The target is a phage tail assembly protein from Enterobacterales, possibly just one domain of it: MMTETMKASGTLALGVEYNGEMHRDYVLRLPTVGDEIDASDADVPDSGFGVALMAACLEKLGTIPKENLTYDLLRGLLSEDYEQLRVARDELKKKLKPESGAGGTSDTPASGSGDTATATKTSGR

The starting binder is a nanobody: QLQLVESGGGLVQAGGSMRLSCAASRNIIGFSMGWHRQAPGKQRELVAKIYLEKARYADSVKGRFTISRDNTKNTVYLQMNSLKVEDTAVYYCAALDIATEDVYWGQGTQVTVSS

In silico complex, binder last:
């Protein structure tokens, strides 16, 4: 139980190629504050933060060494596979807030992360 | 949903100092805040960013620039010391919402360093 209470696992549709093999089986966990700091500090554009953070959340993807589960590797995922990882992480996040659970309505995200909204300097909400 | 307004730019002599401010329209605690710049004919580049207590700097500005934030004023600062002519650029404030992964940009403020 302890090893599985805060982890999600599954199999990607296509996965990613590494050393001539396709790797599809993942285990991921929720990000820590340290993961957020490291992903924000990473040498990636701000638009790539989400992928960098997901890379930190992956404990396993096939047999790829942990140190090679990187932003650059995950940039090669099909968008549908990346969305599967996001959904899995969101479902894991819901376990932290087990509200009454009466409806059990799915927390189905409409798409991947939020869109590519860009801030403006104008006054606003 | 988040507006960013830069101020503090202007003309400064090489070797001088200047502080830029970026006022946010609301609480910035959940944001990674940063400064970027774009010199004429160049691509926009990261200058500095800060999330929680960790700051990172472009190599070209390390030791000369300091990013800081005052969460009580929803403001991020860039202290620029030992300014060089090559620091001349439009400086933009940026915010990354860690929870939504949305990115917001300010309008920019011109910094001109004269020799």
């Amino acid at each position: 139980m302890m090893t599985e209470t805060m982890k999600a696992s599954g199999t990607l549709a296509l996965g990613v190629e590494y050393n001539g093999e396709m790797h599809r089986d993942y285990v991921l966990r929720l990000p820590t504050v340290g993961d957020e700091i490291d992903a924000s500090d990473a040498d990636v554009p701000d638009s790539g933060f989400g992928v960098a953070l997901m890379a930190a959340c992956l404990e396993k993807l096939g047999t790829i060494p942990k140190e090679n589960l990187t932003y650059d590797l995950l940039r090669g995922l099909l968008s549908e596979d990346y969305e599967q990882l996001r959904v899995a992480r969101d479902e894991l996040k819901k376990k932290l807030k087990p509200e009454s659970g009466a409806g059990g309505t799915s927390d189905t995200p409409a798409s991947g992360s939020g869109d590519t909204a860009t801030a403006t300097k104008t006054s606003g909400r | 949903q988040l507006q960013l307004v830069e101020s503090g730019g202007g003309l400064v002599q090489a070797g001088g100092s200047m502080r830029l401010s970026c006022a946010a329209s609301r609480n910035i605690i959940g944001f990674s805040m940063g400064w970027h710049r774009q010199a004429p004919g160049k691509q926009r580049e990261l200058v500095a960013k800060i999330y929680l207590e960790k700051a990172r700097y472009a190599d070209s500005v390390k030791g000369r620039f300091t990013i800081s934030r005052d969460n009580t004023k929803n403001t991020v600062y860039l202290q620029m010391n030992s300014l060089k002519v090559e620091d001349t650029a439009v400086y933009y404030c940026a915010a990354l919402d860690i929870a939504t992964e949305d990115v917001y940009w300010g309008q920019g403020t011109q910094v001109t360093v004269s020799s």

The site is a largely helical surface of the target. Acidic Glu36, Asp41 and Asp46 lie around Ser40, while Ile37 and Phe49 offer hydrophobic patches. The nanobody meets it mostly through its CDR2 and CDR3 loops. Residues are numbered sequentially along each chain, not by an antibody scheme. All structures and outcomes here are computed, and none is confirmed by experiment. Each variant is built on the best design so far, called the reference, and compared with it.

What does Y51S do in CDR2, where Tyr51 hydrogen-bonds to target Glu36 and rests against Glu36, Ile37 and Ser40? It is predicted to destabilize the complex severely. No reliable pose emerges, but serine is probably too short to replace either the ring's packing or the reach of its hydroxyl.

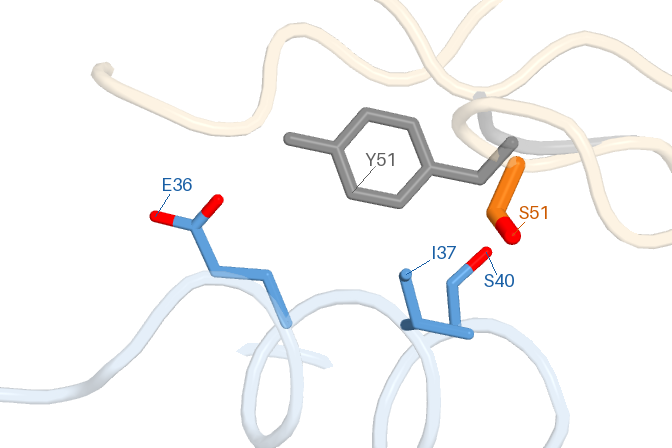
Y51S laid onto the reference pose near target Glu36, Ile37 and Ser40, with the old side chain gray, the new one orange and target residues blue. The close-ups each come from a single predicted structure, whose polar contacts are dashed; only those that persist from model to model count as bonds in the text.

How does K49H fare together with Y104L? In CDR2, Lys49 forms a salt bridge with target Asp46 and a hydrogen bond to the Ser40 backbone, while Tyr104 in CDR3 only grazes target Ala119. The pair is predicted to destabilize the complex greatly and leaves the pose uncertain. A shorter, mostly neutral histidine may miss lysine's partners, though either substitution could be responsible.

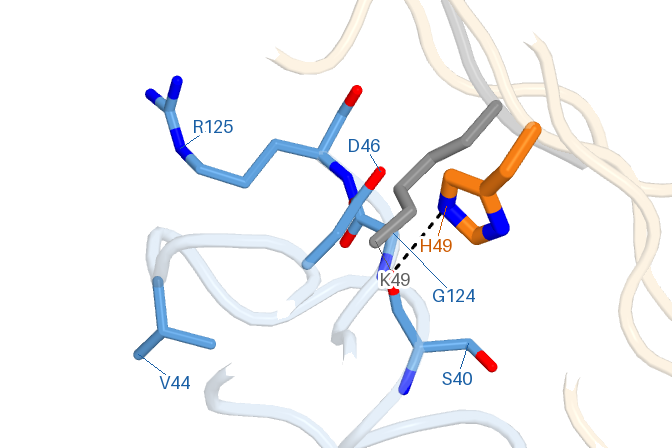
K49H near target Ser40, Val44 and Asp46.

Does one extra carbon matter at CDR3's Val103, which leans on target Asp46? V103I is predicted to stabilize the complex and becomes the reference. Isoleucine reaches target Ser47 as well, and binder Leu96 now meets Asp46. The fuller packing seems to outweigh a lost salt bridge between binder Glu101 and target Arg86.

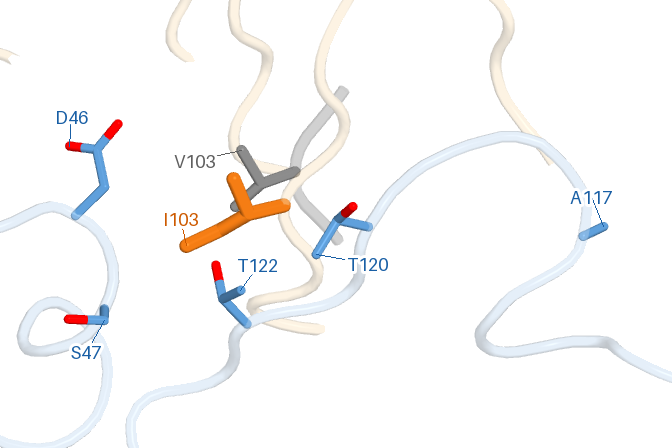
V103I with target Asp46, Ser47 and Thr122.

What if L52G and K54G remove the CDR2 side chains of Leu52 and Lys54, both lying against target Ile37? A large destabilization is predicted, with no dependable pose. The glycines may both uncover Ile37 and make the loop too flexible.

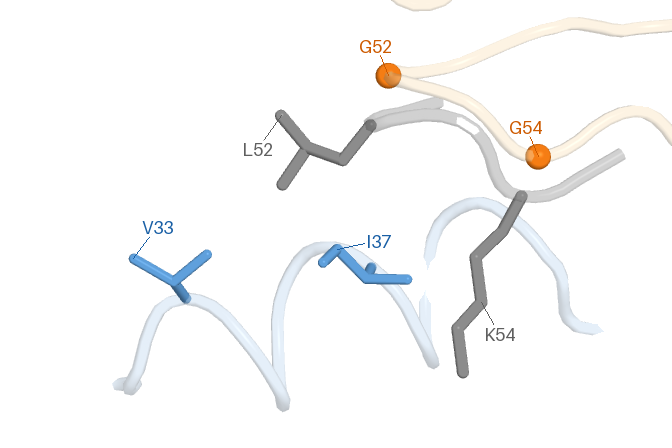
L52G and K54G beside target Val33 and Ile37.

What comes of combining S32M and E101F? Ser32 in CDR1 hydrogen-bonds to target Ser40, and Glu101 in CDR3 touches target Phe49 and pairs with Arg89. This variant is predicted to stabilize the complex, so both substitutions are kept. Met32 settles against target Ser40 and Asp46. Phe101 contacts target Phe49, Gly50, Leu53 and Gly124, with a hydrogen bond between its backbone and that of Gly124. An aromatic ring plausibly suits this nonpolar patch better than a carboxylate.

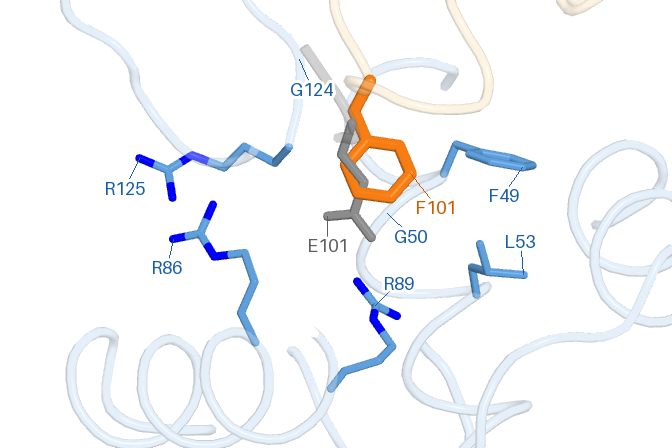
E101F among target Phe49, Gly50, Leu53, Arg86 and Arg89.

What happens when F101E returns glutamate to that patch while Met32 stays? The reversal is predicted to destabilize the complex strongly. Glu101 forms salt bridges with target Arg86 and Arg89 and a hydrogen bond to Tyr82, but gives up Phe49 and Leu53. This isolates the value of Phe101 and suggests that burying hydrophobic surface is worth more here than pairing charges.

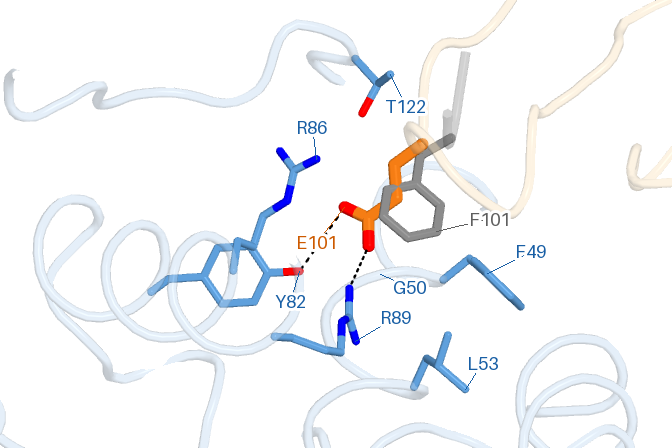
F101E with target Phe49, Tyr82, Arg86 and Arg89.

How does the complex respond to Y51G plus Y104L? Binder Tyr51 still sits on target Glu36, Ile37 and Ser40, and Tyr104 now lies against target Lys121. The prediction is a sharp destabilization, without a trustworthy pose. Given the Y51S result, losing the Tyr51 ring may be explanation enough, although Y104L could contribute.

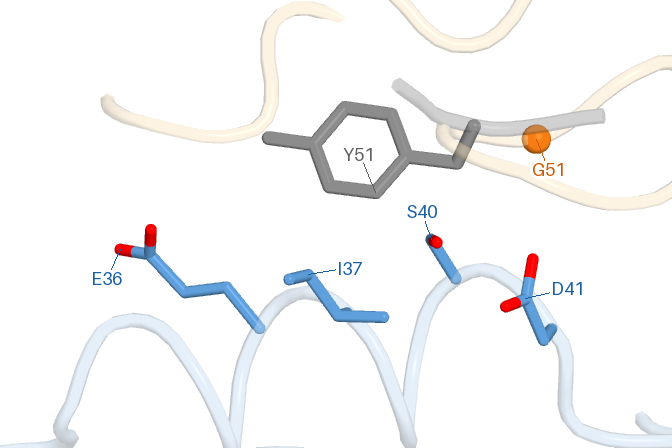
Y51G facing target Glu36, Ile37 and Ser40.

What about I98W with D102T, both in CDR3? Ile98 nestles against target Glu36 and Phe49, whereas Asp102 only skims the target stretch from Lys121 to Gly124. Together they are predicted to destabilize the complex badly. The pose is unresolved, so crowding by the bulky tryptophan is only a guess, and D102T cannot be excluded.

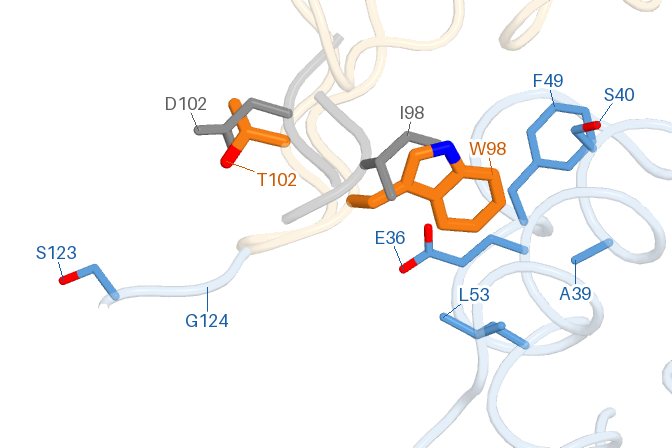
I98W and D102T near target Glu36, Phe49, Ser123 and Gly124.

Where do L96Y and I103T lead? Binder Leu96 contacts target Asp46 and Phe49, and binder Ile103 contacts Asp46 and Ser47 while its backbone bonds to that of target Thr122. The variant is predicted to destabilize the complex heavily, and it cannot be placed with confidence. Tyrosine may be too large, or threonine too small and polar, for the spaces these aliphatic residues fill.

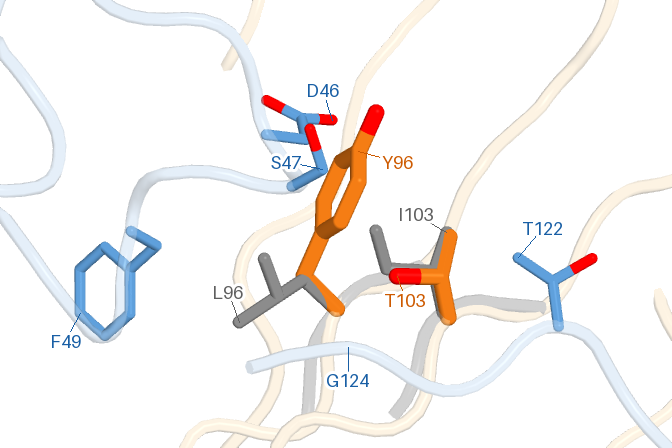
L96Y and I103T laid onto the reference pose by target Asp46, Ser47, Phe49 and Thr122.

What is the effect of I29D and M32Q in CDR1? Ile29 has no consistent target contact, and Met32 rests on target Ser40 and Asp46. The pair is predicted to stabilize the complex and gives a new reference. Gln32 hydrogen-bonds to both Ser40 and Asp46, while Asp29 finds no steady partner. Binder Lys49 gains a hydrogen bond to the target Ala42 backbone and binder Asp102 bonds to target Ser123, although binder Lys49 and Lys54 lose salt bridges. An amide matched to polar neighbors is the likeliest explanation, but the substitutions are not tested separately.

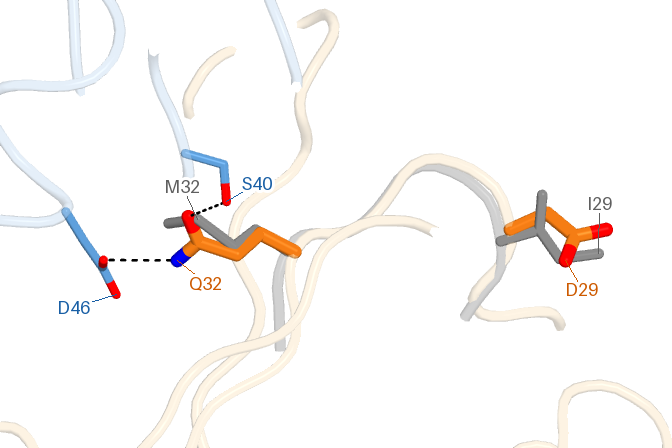
I29D and M32Q, shown with target Ser40 and Asp46.

With binder Lys49 now bonded to the backbone of target Ser40 and Ala42, what does K49V do? On its own, it is predicted to destabilize the complex greatly. No clear pose results. Valine cannot donate a side-chain hydrogen bond and, like the earlier histidine, probably lacks the reach this position needs.

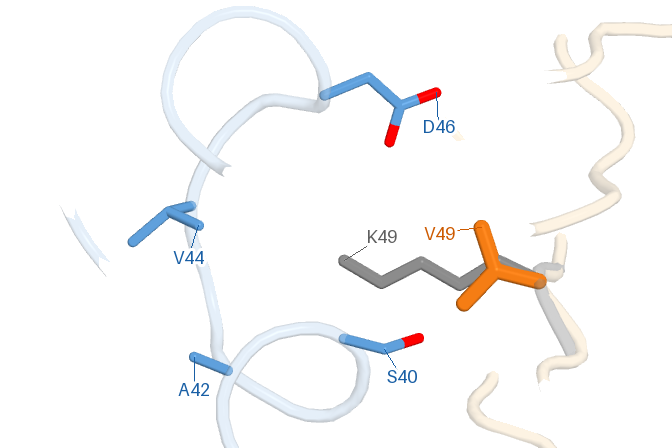
K49V laid onto the reference pose near target Ser40, Ala42 and Asp46.

How do F101A and I103L play out? Binder Phe101 covers target Phe49, Gly50, Leu53 and Arg125, and binder Ile103 meets Asp46 and Ser47. A major loss of stability is predicted for the complex. Ala101 makes only glancing contact, and Leu103 keeps Asp46 and bonds to target Thr122 but loses Ser47. The missing ring is the likely main cause, in line with F101E, though leucine may add to it.

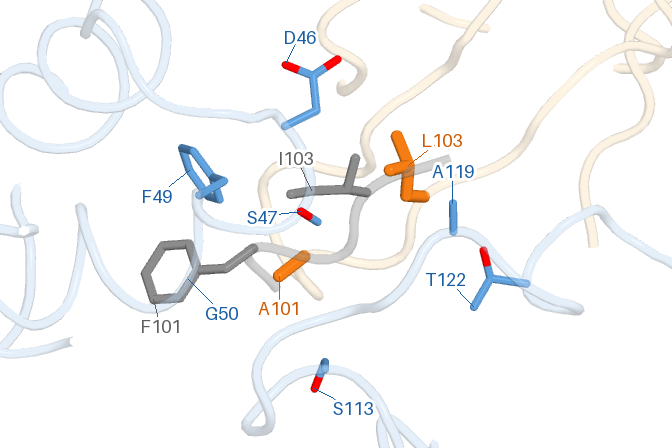
F101A and I103L with target Asp46, Ser47, Phe49 and Gly50.

What if Y51H and Y104W exchange tyrosines for other rings? Binder Tyr51 holds its hydrogen bond to target Glu36, and Tyr104 just brushes target Thr120 and Lys121. This is predicted to destabilize the complex. His51 retains the packing against Glu36, Ile37 and Ser40 but not the hydrogen bond, and Trp104 has no lasting contact. Keeping a ring may explain why the loss is milder than with serine or glycine.

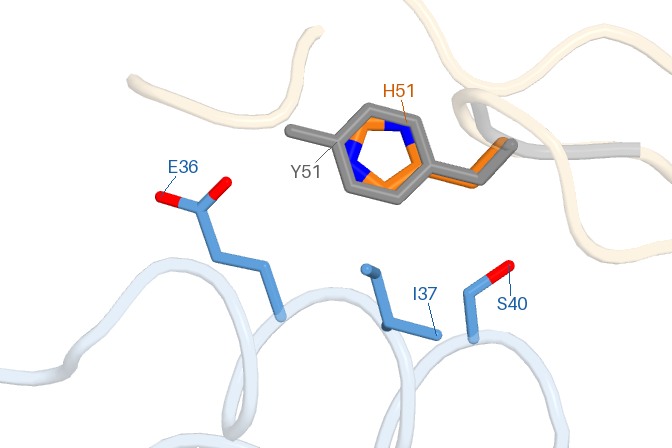
Y51H against target Glu36, Ile37 and Ser40.

Do L52F and R56K change the picture in CDR2? Leu52 touches target Ile37, while Arg56 runs along target Asp41, Ala42 and Asp43, bonding to the Asp41 backbone and forming a salt bridge with Asp43. Predicted stability is about the same, and the reference stays. Phe52 additionally reaches target Val33, and Lys56 keeps arginine's contacts apart from the salt bridge. Both substitutions may be neutral, or their effects may cancel.

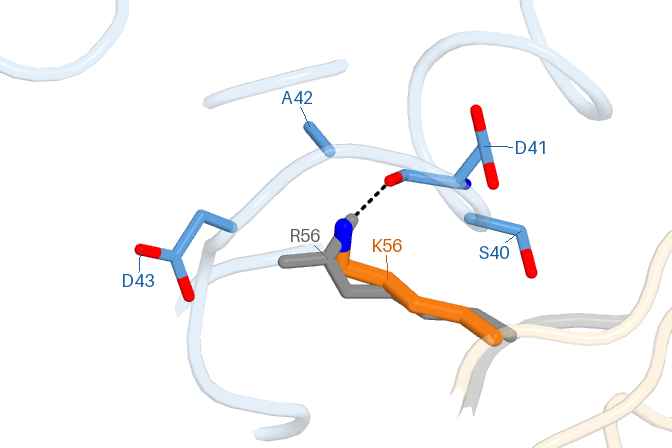
R56K alongside target Asp41, Ala42 and Asp43.

What follows from I98N and Y104F, given that binder Ile98 lies on target Glu36 and Phe49 and Tyr104 hardly meets the target? They are predicted to destabilize the complex substantially. The pose shifts, Asn98 keeps only Phe49, and Phe104 has no steady contact. Binder Gln32 also loses its hydrogen bond to target Asp46, so Ile98 may help seat the whole nanobody, though its role is not isolated.

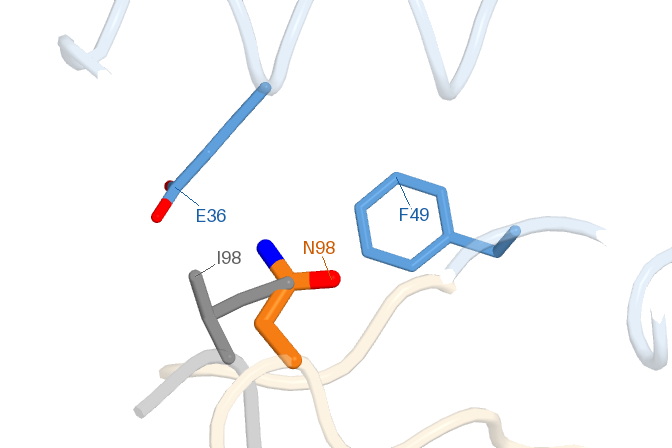
I98N beside target Glu36 and Phe49.

How do I98H and F101Q compare with Ile98 and Phe101, which both press on target Phe49? The variant is predicted to destabilize the complex. In a shifted pose, His98 keeps its packing and adds a hydrogen bond to target Glu36, while Gln101 holds target Phe49 and Gly50 but loses Leu53 and Arg125. The new bond apparently does not repay the reduced hydrophobic cover.

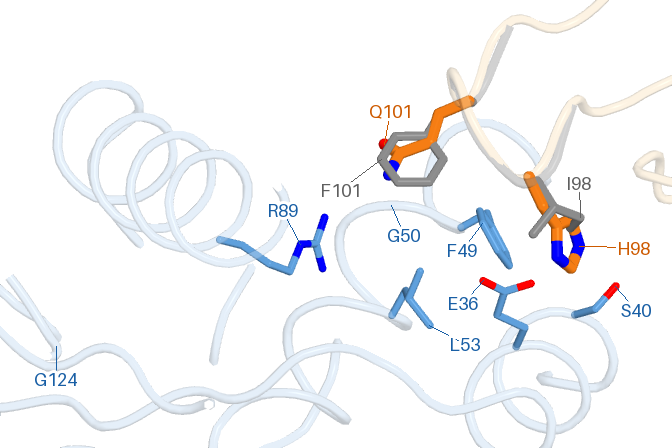
I98H and F101Q among target Glu36, Phe49, Gly50 and Leu53.

What does R56H do where binder Arg56 spans target Asp41 to Asp43? It is predicted to leave the stability of the complex essentially unchanged and is not adopted. His56 hydrogen-bonds to both the backbone and side chain of Asp41 but lets go of Ala42 and Asp43. As with lysine, the Asp43 salt bridge looks dispensable while Asp41 stays engaged.

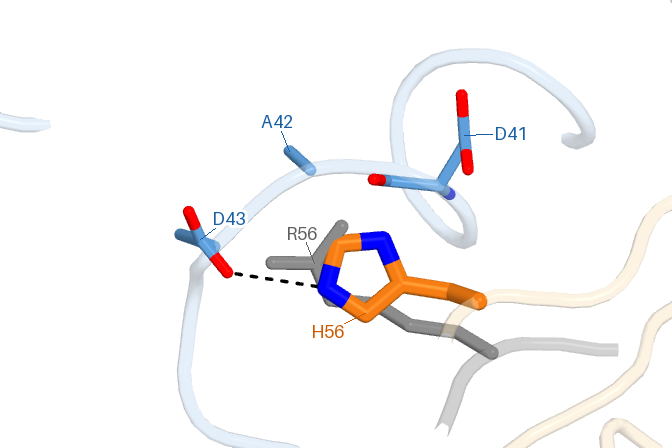
R56H next to target Asp41, Ala42 and Asp43.

The best design carries I29D, S32Q, E101F and V103I, which together are predicted to stabilize the complex greatly relative to the start, with a confidently modelled interface: QLQLVESGGGLVQAGGSMRLSCAASRNIDGFQMGWHRQAPGKQRELVAKIYLEKARYADSVKGRFTISRDNTKNTVYLQMNSLKVEDTAVYYCAALDIATFDIYWGQGTQVTVSS

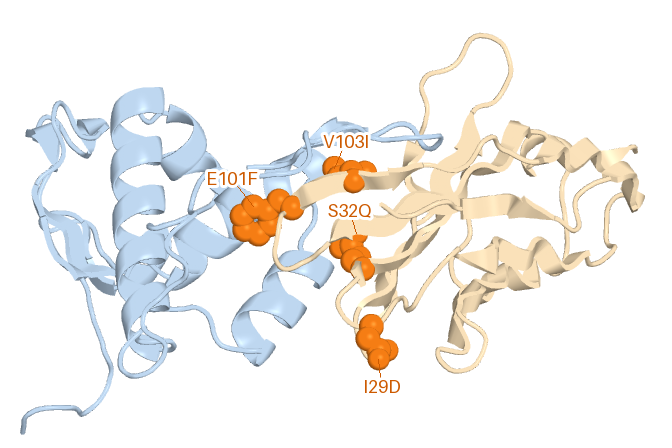
The final complex, with the target pale blue, the binder pale orange and the side chains that differ from the start as orange spheres.

For this target, the predictions favor a hydrophobic CDR3 beside a set of well-placed hydrogen bonds. The clearest preferences in the binder are phenylalanine at 101 over target Phe49 and Leu53, isoleucine at 103 against Asp46 and Ser47, tyrosine at 51 for packing and a bond to Glu36, and a long lysine at 49 to reach the target backbone. Support for binder Gln32, aliphatic Leu96 and Ile98, and Leu52 and Lys54 over target Ile37 comes only from paired substitutions. Binder position 56 appears to accept different hydrogen-bond donors to target Asp41. The predictions argue against trimming CDR2 contact residues to small ones, against bulky or polar replacements at binder 96 and 98, and against trading the ring at 101 for salt bridges.